The starting design is a 75-residue helical minibinder that lies against a response regulator from the Rhizobium/Agrobacterium group. All structures and outcomes here are model predictions, and none comes from an experiment.

Starting design: SEALFRALANPEPEEARRIIRYFKLLEMLKEMYKNGSPEEREQAKQGFEQLLEIPELPEEMRQEFKKEIREVLAQ

Target: MLPAFFNGMPNAHEPPVRVLLAEDDFLIRLDHAGSIRALGWDVIEVSSADEGIELLRHGVRFDLVVTDLNMPGRYKGTDLARMVRDTADLTKVVIVSAENPPDHQLYDLFLNKPVWDIGPPLLEIMKKAMHGG

Predicted starting complex, target first:
């Protein structure tokens, strides 16, 4: 009989964090998604706020939404963030932008571009969400 | 690679991070091309072009990347 220790890597039994990543630049999106997946998390990539909003409207749920502010389309990252705040109380919002931060109520964390490794700050915000009650 | 080591020998911190990112992107694009769906292979080819067009990519690295990309595309 193997003790639980052999299966007990930190967070091995917790479900992966589900992330929506909204970023229109293909190489930036590839880099960030790679870093998020390296945390062992699940990521759905969209190239516009419009696509992110449609996922939320169809009932797709996330633990974390990471969004740029300016993306092509009908909606902006602030619209996506607002929808998350209005419809998904437990979902954390991280905004990544070269611009000034929007209303503080729209996000849990603001990251000013350039962001070289998005993994550590995302890990920190999610650890606080689970333990910092 | 020699370009990575040279870039890290005495770089500004931001420059070193950019260089590391460029190598990471190249490896991810190579993996996508080798193991991806037909659509992902086409996206990787476009990504190679986008990577080579980055203005801040040092010329030395651009030439090394062209060589690696050529080798991958030949397979």
């Amino acid at each position: 009989m193997l003790p639980a220790f052999f299966n007990g890597m930190p967070n091995a039994h917790e479900p992966p964090v589900r992330v929506l990543l909204a970023e229109d630049d293909f190489l930036i999106r590839l880099d960030h998604a790679g870093s998020i997946r390296a945390l062992g998390w699940d990521v759905i990539e969209v190239s516009s706020a419009d696509e992110g909003i449609e996922l939320l409207r169809h009932g797709v749920r996330f633990d974390l939404v990471v969004t740029d502010l300016n993306m092509p389309g009908r909606y902006k990252g602030t619209d996506l963030a607002r929808m998350v705040r209005d419809t998904a109380d437990l979902t954390k919002v991280v905004i990544v932008s070269a611009e000034n931060p929007p209303d503080h109520q729209l996000y849990d964390l603001f990251l000013n571009k350039p962001v070289w490794d998005i993994g550590p700050p995302l890990l920190e915000i999610m650890k606080k969400a689970m333990h910092g009650g | 690679s020699e370009a990575l080591f040279r870039a890290l020998a005495n770089p500004e911190p931001e420059e070193a991070r950019r260089i590391i990112r460029y190598f990471k992107l190249l490896e991810m694009l190579k993996e996508m091309y080798k193991n991806g769906s037909p659509e992902e292979r086409e996206q990787a080819k476009q990504g190679f072009e986008q990577l080579l067009e980055i203005p801040e990519l040092p010329e030395e690295m651009r030439q090394e990347f062209k060589k690696e990309i050529r080798e991958v595309l030949a397979q």

Target residues are always marked as such; the rest belong to the binder. Helix 2 supplies most of the interface. At one end, E14, R17, R18 and R21 gather around target W116, which sits in a loop. Midway, R21 and K24 form salt bridges with target D31. Further along, L25, M28, L29 and M32 cover a hydrophobic helical patch made of target F26, L27 and L30, bordered by Q43 and Q50 from helix 3. Each mutant is compared with the parent sequence, meaning the best design so far.

The first mutant is M28->S, at a helix 2 methionine that rests on target L30. Predicted affinity falls. Serine still meets target L30, but the salt bridge between K24 and target D31 is lost. A small polar side chain is probably poor cover for a leucine.

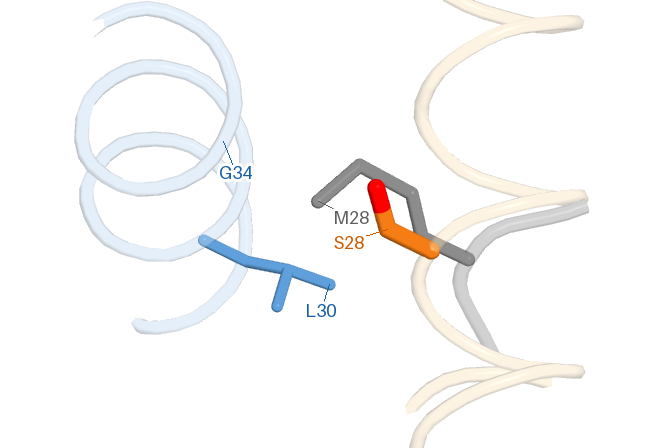
M28->S beside target L30 and G34, with the old side chain gray, the new one orange and target residues blue. These views use one predicted model apiece and draw its polar contacts as dashes; some don't hold up in repeat predictions, and the text doesn't count them.

R21->V replaces an arginine that lies against target D31 and W116, pairs with the aspartate's charge and hydrogen-bonds to the backbone of target V115. The swap is predicted to destabilize the complex. Valine only grazes target P114 and W116, and seems too short to span the space between the target's helix and loop.

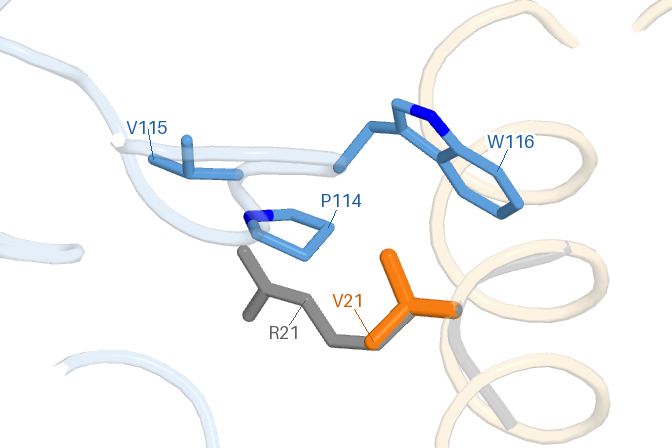
R21->V near target P114, V115 and W116, with the old binder laid onto the new pose.

In R18->Q/L25->F/L51->F, the original R18 touches target W116, L25 sits among target L27, L30 and D31, and L51 in helix 3 brushes target L27. Predicted affinity is far lower. The binder has no reliable placement, so new contacts cannot be read. The rings may crowd the hydrophobic patch, though no swap is tested alone.

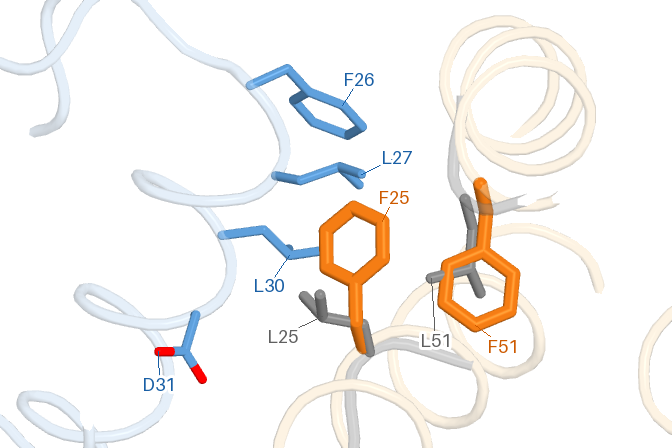
L25->F/L51->F laid onto the parent's pose, near target F26, L27, L30 and D31.

E14->R/R18->H/L29->Q changes two neighbors of target W116, along with a leucine covering target F26 and L30. Predicted binding is sharply reduced, and the binder's position becomes uncertain. Putting a polar amide on a hydrophobic surface is a plausible cost, but the swaps at 14 and 18 could also be responsible.

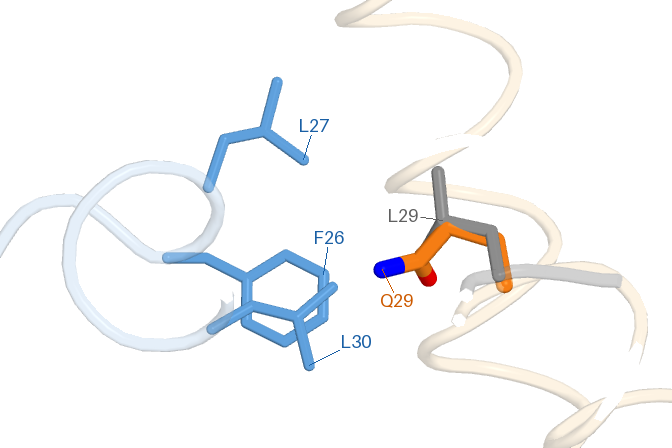
L29->Q laid onto the parent's pose, near target F26, L27 and L30.

M28->A/M32->L alters the helix 2 methionines that contact target L30 and F26, respectively. The pair is predicted to be harmful. Both new residues keep those partners and L29 gains target L27, while R21 loses its hydrogen bond to target V115. That loss, or thinner coverage by alanine, may outweigh the gain.

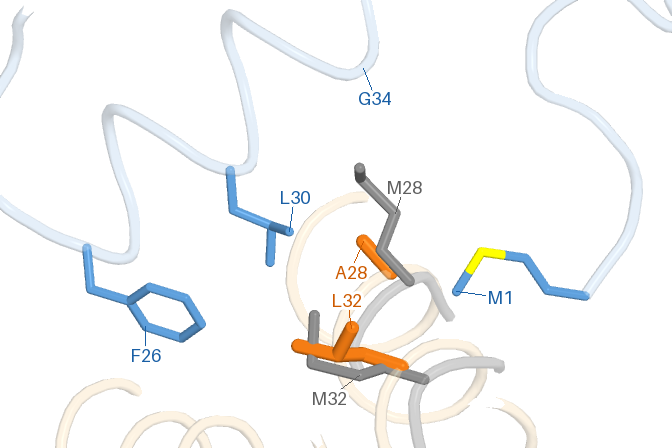
M28->A/M32->L with target M1, F26, L30 and G34.

R21->G/L25->Y/Q43->M replaces the arginine spanning target D31 and W116, the leucine among target L27, L30 and D31, and a helix 3 glutamine on target F26. Predicted affinity falls steeply. No dependable arrangement of the complex emerges. Glycine removes a side chain and tends to loosen helices, and tyrosine may be too large here, but their effects cannot be separated.

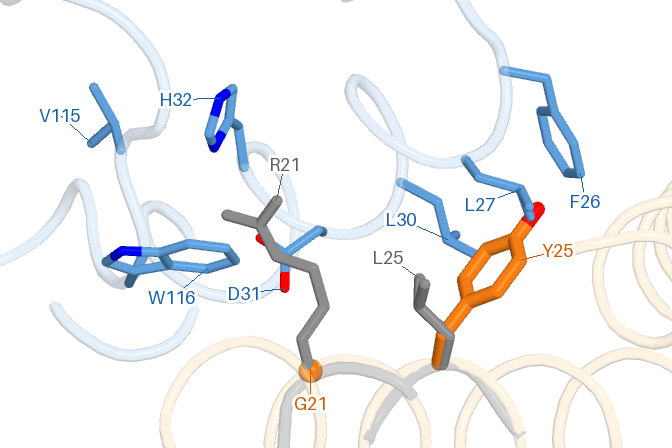
R21->G/L25->Y laid onto the parent's pose, near target L27, L30, D31 and W116.

G47->M adds a long side chain where helix 3 only skims target F26 and L27. This is predicted to destabilize the complex severely, leaving the binder without a well-defined position. The glycine probably lets helix 3 approach the target closely, with too little room for methionine.

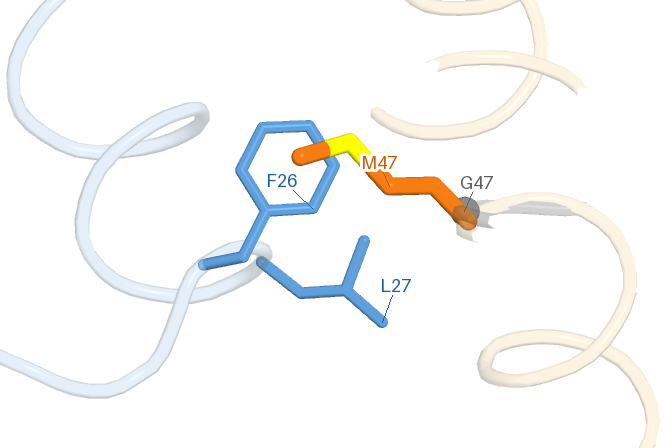
G47->M laid onto the parent's pose, beside target F26 and L27.

L25->S changes only the leucine lying against target L27, L30 and D31. Predicted binding is reduced. Serine retains just a faint contact with target L30, which suggests that this central position needs enough hydrocarbon to fill the space between the helices.

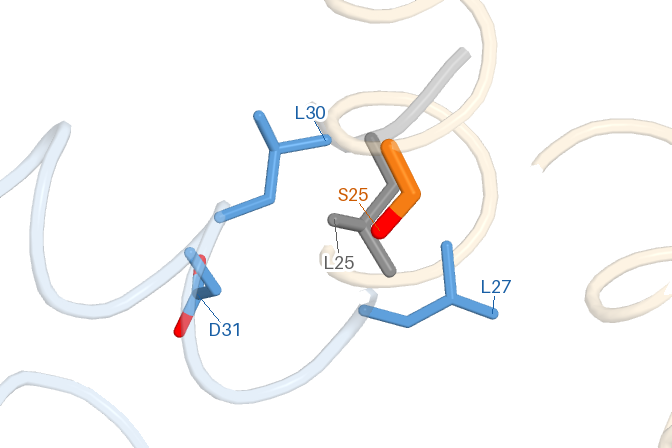
L25->S with target L27, L30 and D31.

In K24->N/Q50->M/I54->M, the lysine being replaced pairs with target D31 and hydrogen-bonds to target S35. Q50 rests on target L27, which the loop residue I54 just reaches. The mutant is predicted to be very harmful, and its placement is unreliable. Asparagine is short and neutral, so a lost salt bridge is a reasonable suspect, although the methionines may contribute.

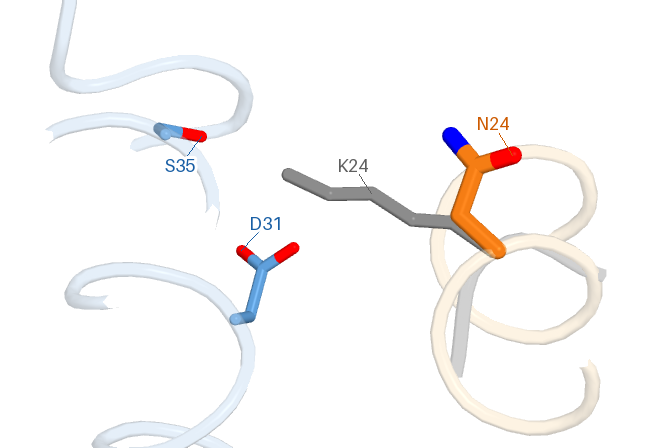
K24->N laid onto the parent's pose, near target D31 and S35.

E14->K/G47->A reverses a charge beside target W116 and adds a methyl group at the glycine skimming target F26 and L27. Predicted affinity is lower. A47 now presses on target F26, but K14 finds no lasting partner. Meanwhile R17 leaves target W116, R21 loses its hydrogen bond to target V115, and L25 leaves target L27. Either swap might nudge helix 2 out of its seat.

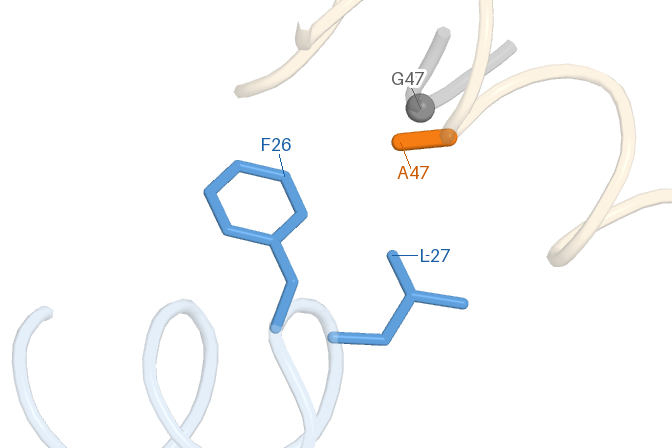
G47->A with target F26 and L27.

R17->A/K24->R/M28->L runs along helix 2, where R17 touches target W116, K24 bonds with target D31 and S35, and M28 covers target L30. Predicted affinity rises, and this mutant becomes the parent sequence. A17 and L28 keep the old partners. R24 retains the salt bridge and hydrogen-bonds to the backbone of target W116 in place of target S35. Its broad guanidinium group may help by linking the target's helix and loop, though the gain belongs to the three swaps together.

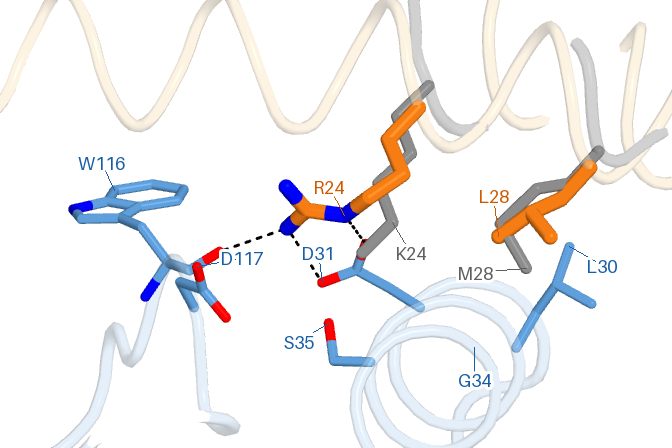
K24->R/M28->L with target L30, D31, S35 and W116.

R18->Y/R21->H puts rings in place of two arginines touching target W116, of which R21 also pairs with target D31. Predicted binding is greatly reduced. Both rings contact target W116, and H21 still meets target D31 but without a salt bridge; E14 loses target W116. Rigid rings may fit around the tryptophan less well than flexible chains, though the contacts hardly explain so large a drop.

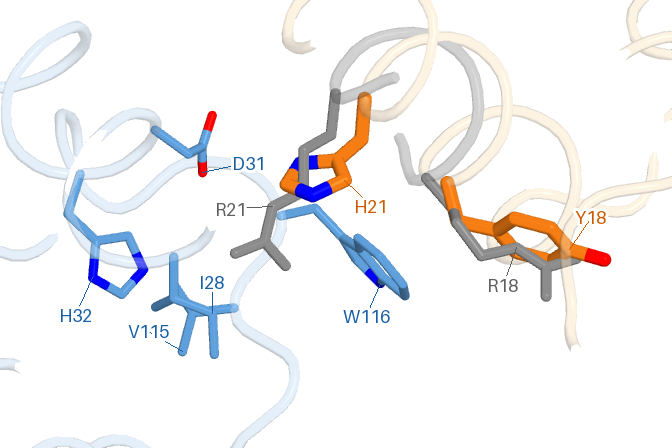
R18->Y/R21->H with target D31, H32, V115 and W116.

R24->F exchanges the arginine that links target D31 to the backbone of target W116. The swap is predicted to destabilize the complex strongly, and no trustworthy binding geometry remains. Phenylalanine can form neither the salt bridge nor the side-chain hydrogen bond, so this position likely needs a positively charged donor.

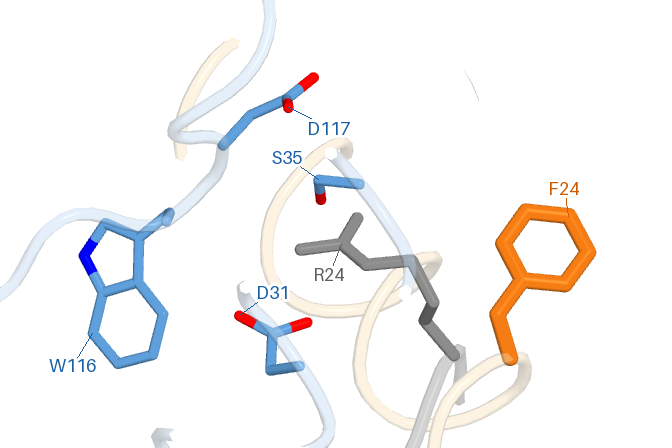
R24->F with target D31, S35, W116 and D117.

L25->I moves the branch point of the side chain seated among target L27, L30 and D31. Predicted binding is improved, and I25 joins the parent sequence. In this model its close contact narrows to target D31, so the contacts do not explain the gain. Perhaps the same hydrophobic volume fits better in a different shape.

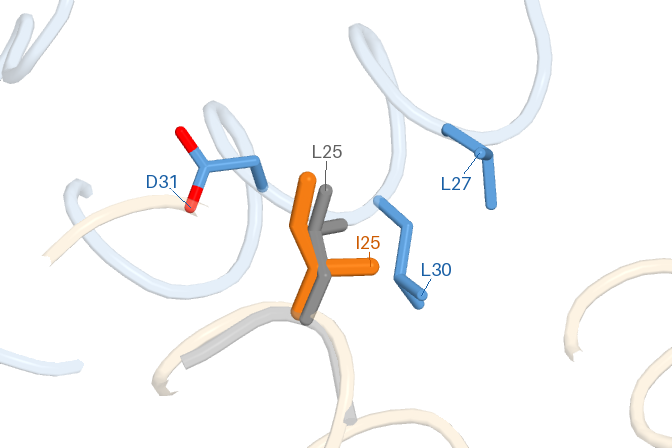
L25->I with target L27, L30 and D31.

E12->N/R21->M changes a loop glutamate with no regular target partner and the arginine that touches target W116 and pairs with target D31. The combination is predicted to stabilize the complex, and both swaps are carried forward. N12 stays out of steady contact, while M21 lies against target D31 and W116 without a salt bridge. Set beside valine, glycine and histidine, this suggests that flexible length matters more than charge at 21, at least with R24 present. A contribution from N12 cannot be excluded.

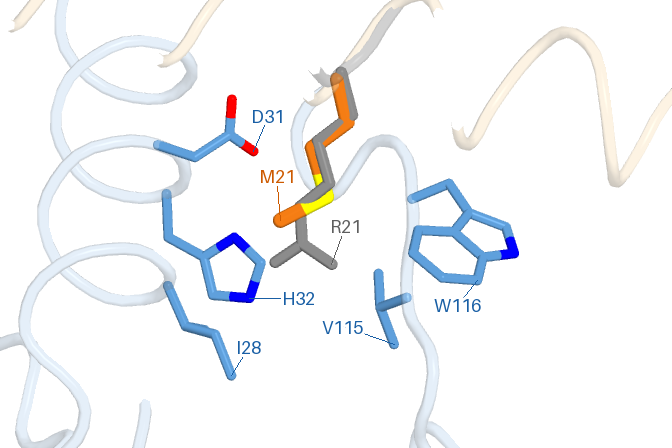
R21->M with target I28, D31, V115 and W116.

G47->T/Q50->Y enlarges two helix 3 residues, the glycine just reaching target F26 and L27 and the glutamine resting on target L27. Predicted affinity is much lower. Y50 covers target F26 and L27 and T47 grazes target L27, but the whole binder shifts. A17 and R18 leave target W116, and M21 leaves target D31. A17 now touches target K113, and E14 pairs with that lysine while approaching the like charge of target D68. Added bulk on helix 3 probably levers helix 2 out of place.

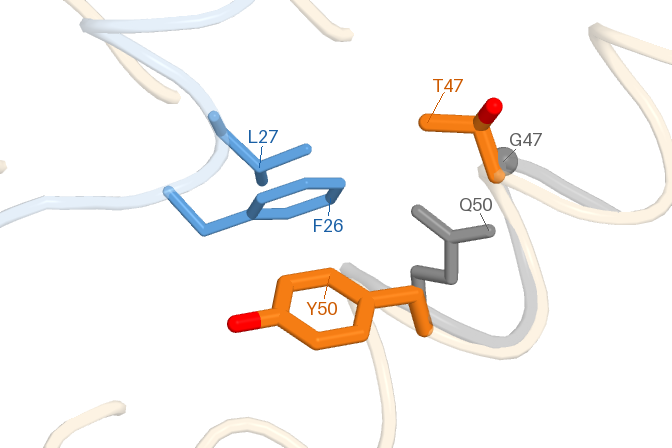
G47->T/Q50->Y near target F26 and L27, with the old binder laid onto the new pose.

Q50->M changes only the glutamine on target L27. Predicted binding is essentially unchanged, and the parent sequence keeps Q50. Methionine reaches target F26 as well as target L27, so extra hydrophobic contact at this edge seems to add little. Its tolerance here hints that the other swaps drove the loss in K24->N/Q50->M/I54->M.

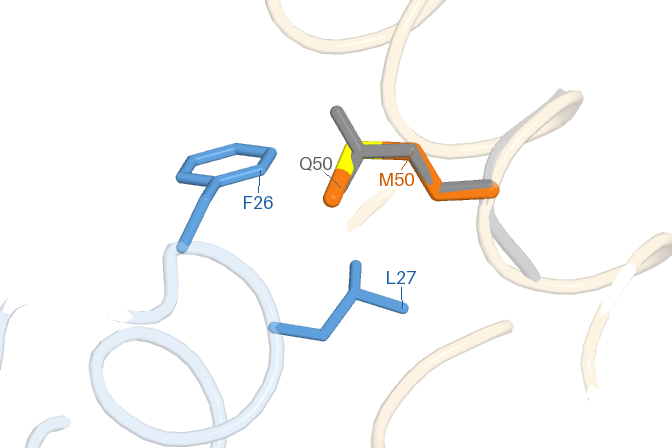
Q50->M with target F26 and L27.

I25->A shortens the isoleucine, which in the current parent sequence contacts target L27 and D31. Predicted affinity falls sharply, and the binder can no longer be placed with confidence. As with serine, a small residue likely leaves a hollow in the middle of the interface.

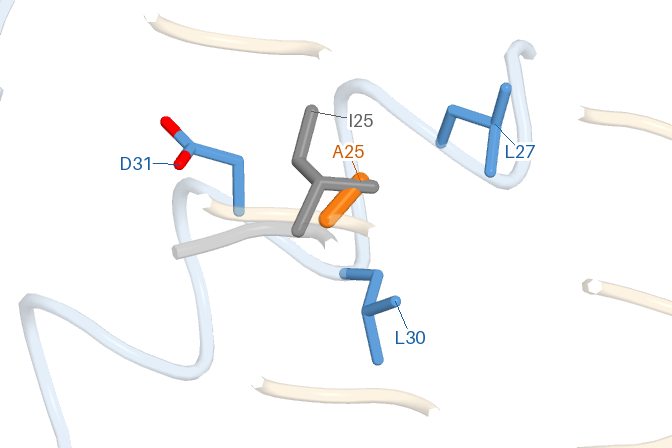
I25->A with target L27, L30 and D31.

L51->W puts a large ring at a helix 3 position in light contact with target L27. The swap is predicted to be very harmful. Tryptophan still only brushes target L27, while I54 settles against that residue. These contacts do not account for the loss; the ring may disturb packing within the binder.

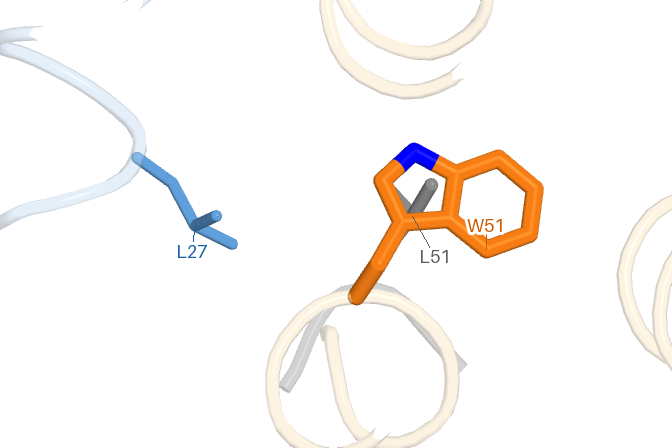
L51->W with target L27.

The best design overall carries E12->N/R17->A/R21->M/K24->R/L25->I/M28->L. Its predicted affinity is far higher than that of the starting design, and its interface is modelled with confidence.

Final design: SEALFRALANPNPEEAARIIMYFRILELLKEMYKNGSPEEREQAKQGFEQLLEIPELPEEMRQEFKKEIREVLAQ

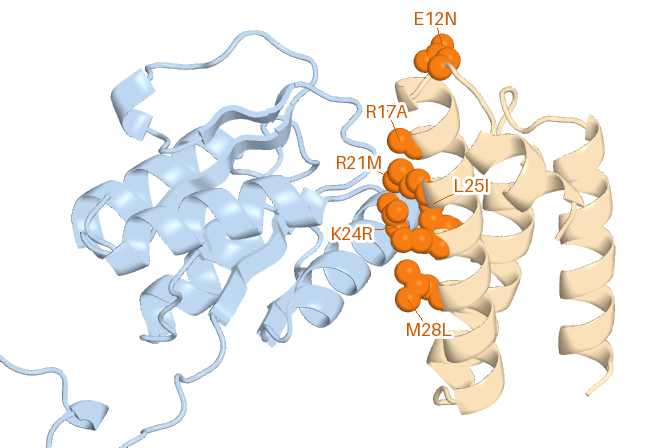
The whole final complex, with the target pale blue, the binder pale orange and side chains that differ from the start as orange spheres.

Against this target, the predictions favor a helix running from target W116, past target D31, to the patch of target F26, L27 and L30. Positions 21, 24 and 25 form its center. Position 21 suits a long, flexible side chain such as methionine, reaching both target D31 and W116. Position 24 suits a positive donor, with arginine engaging target D31 and the backbone of target W116. Position 25 suits a medium-sized aliphatic residue, isoleucine ahead of leucine. On the flanks, A17 and R18 contact target W116, while L28, L29 and M32 provide hydrophobic cover for the patch and position 50 accepts glutamine or methionine.

The predictions disfavor valine at 21, phenylalanine at 24, small residues at 25, serine at 28 and tryptophan at 51. Rings at 18, 21 or 25 and a polar residue at 29 also look unfavorable, though they appear only in combined mutants. On helix 3, the models favor keeping glycine at 47 and avoiding bulk that could displace helix 2.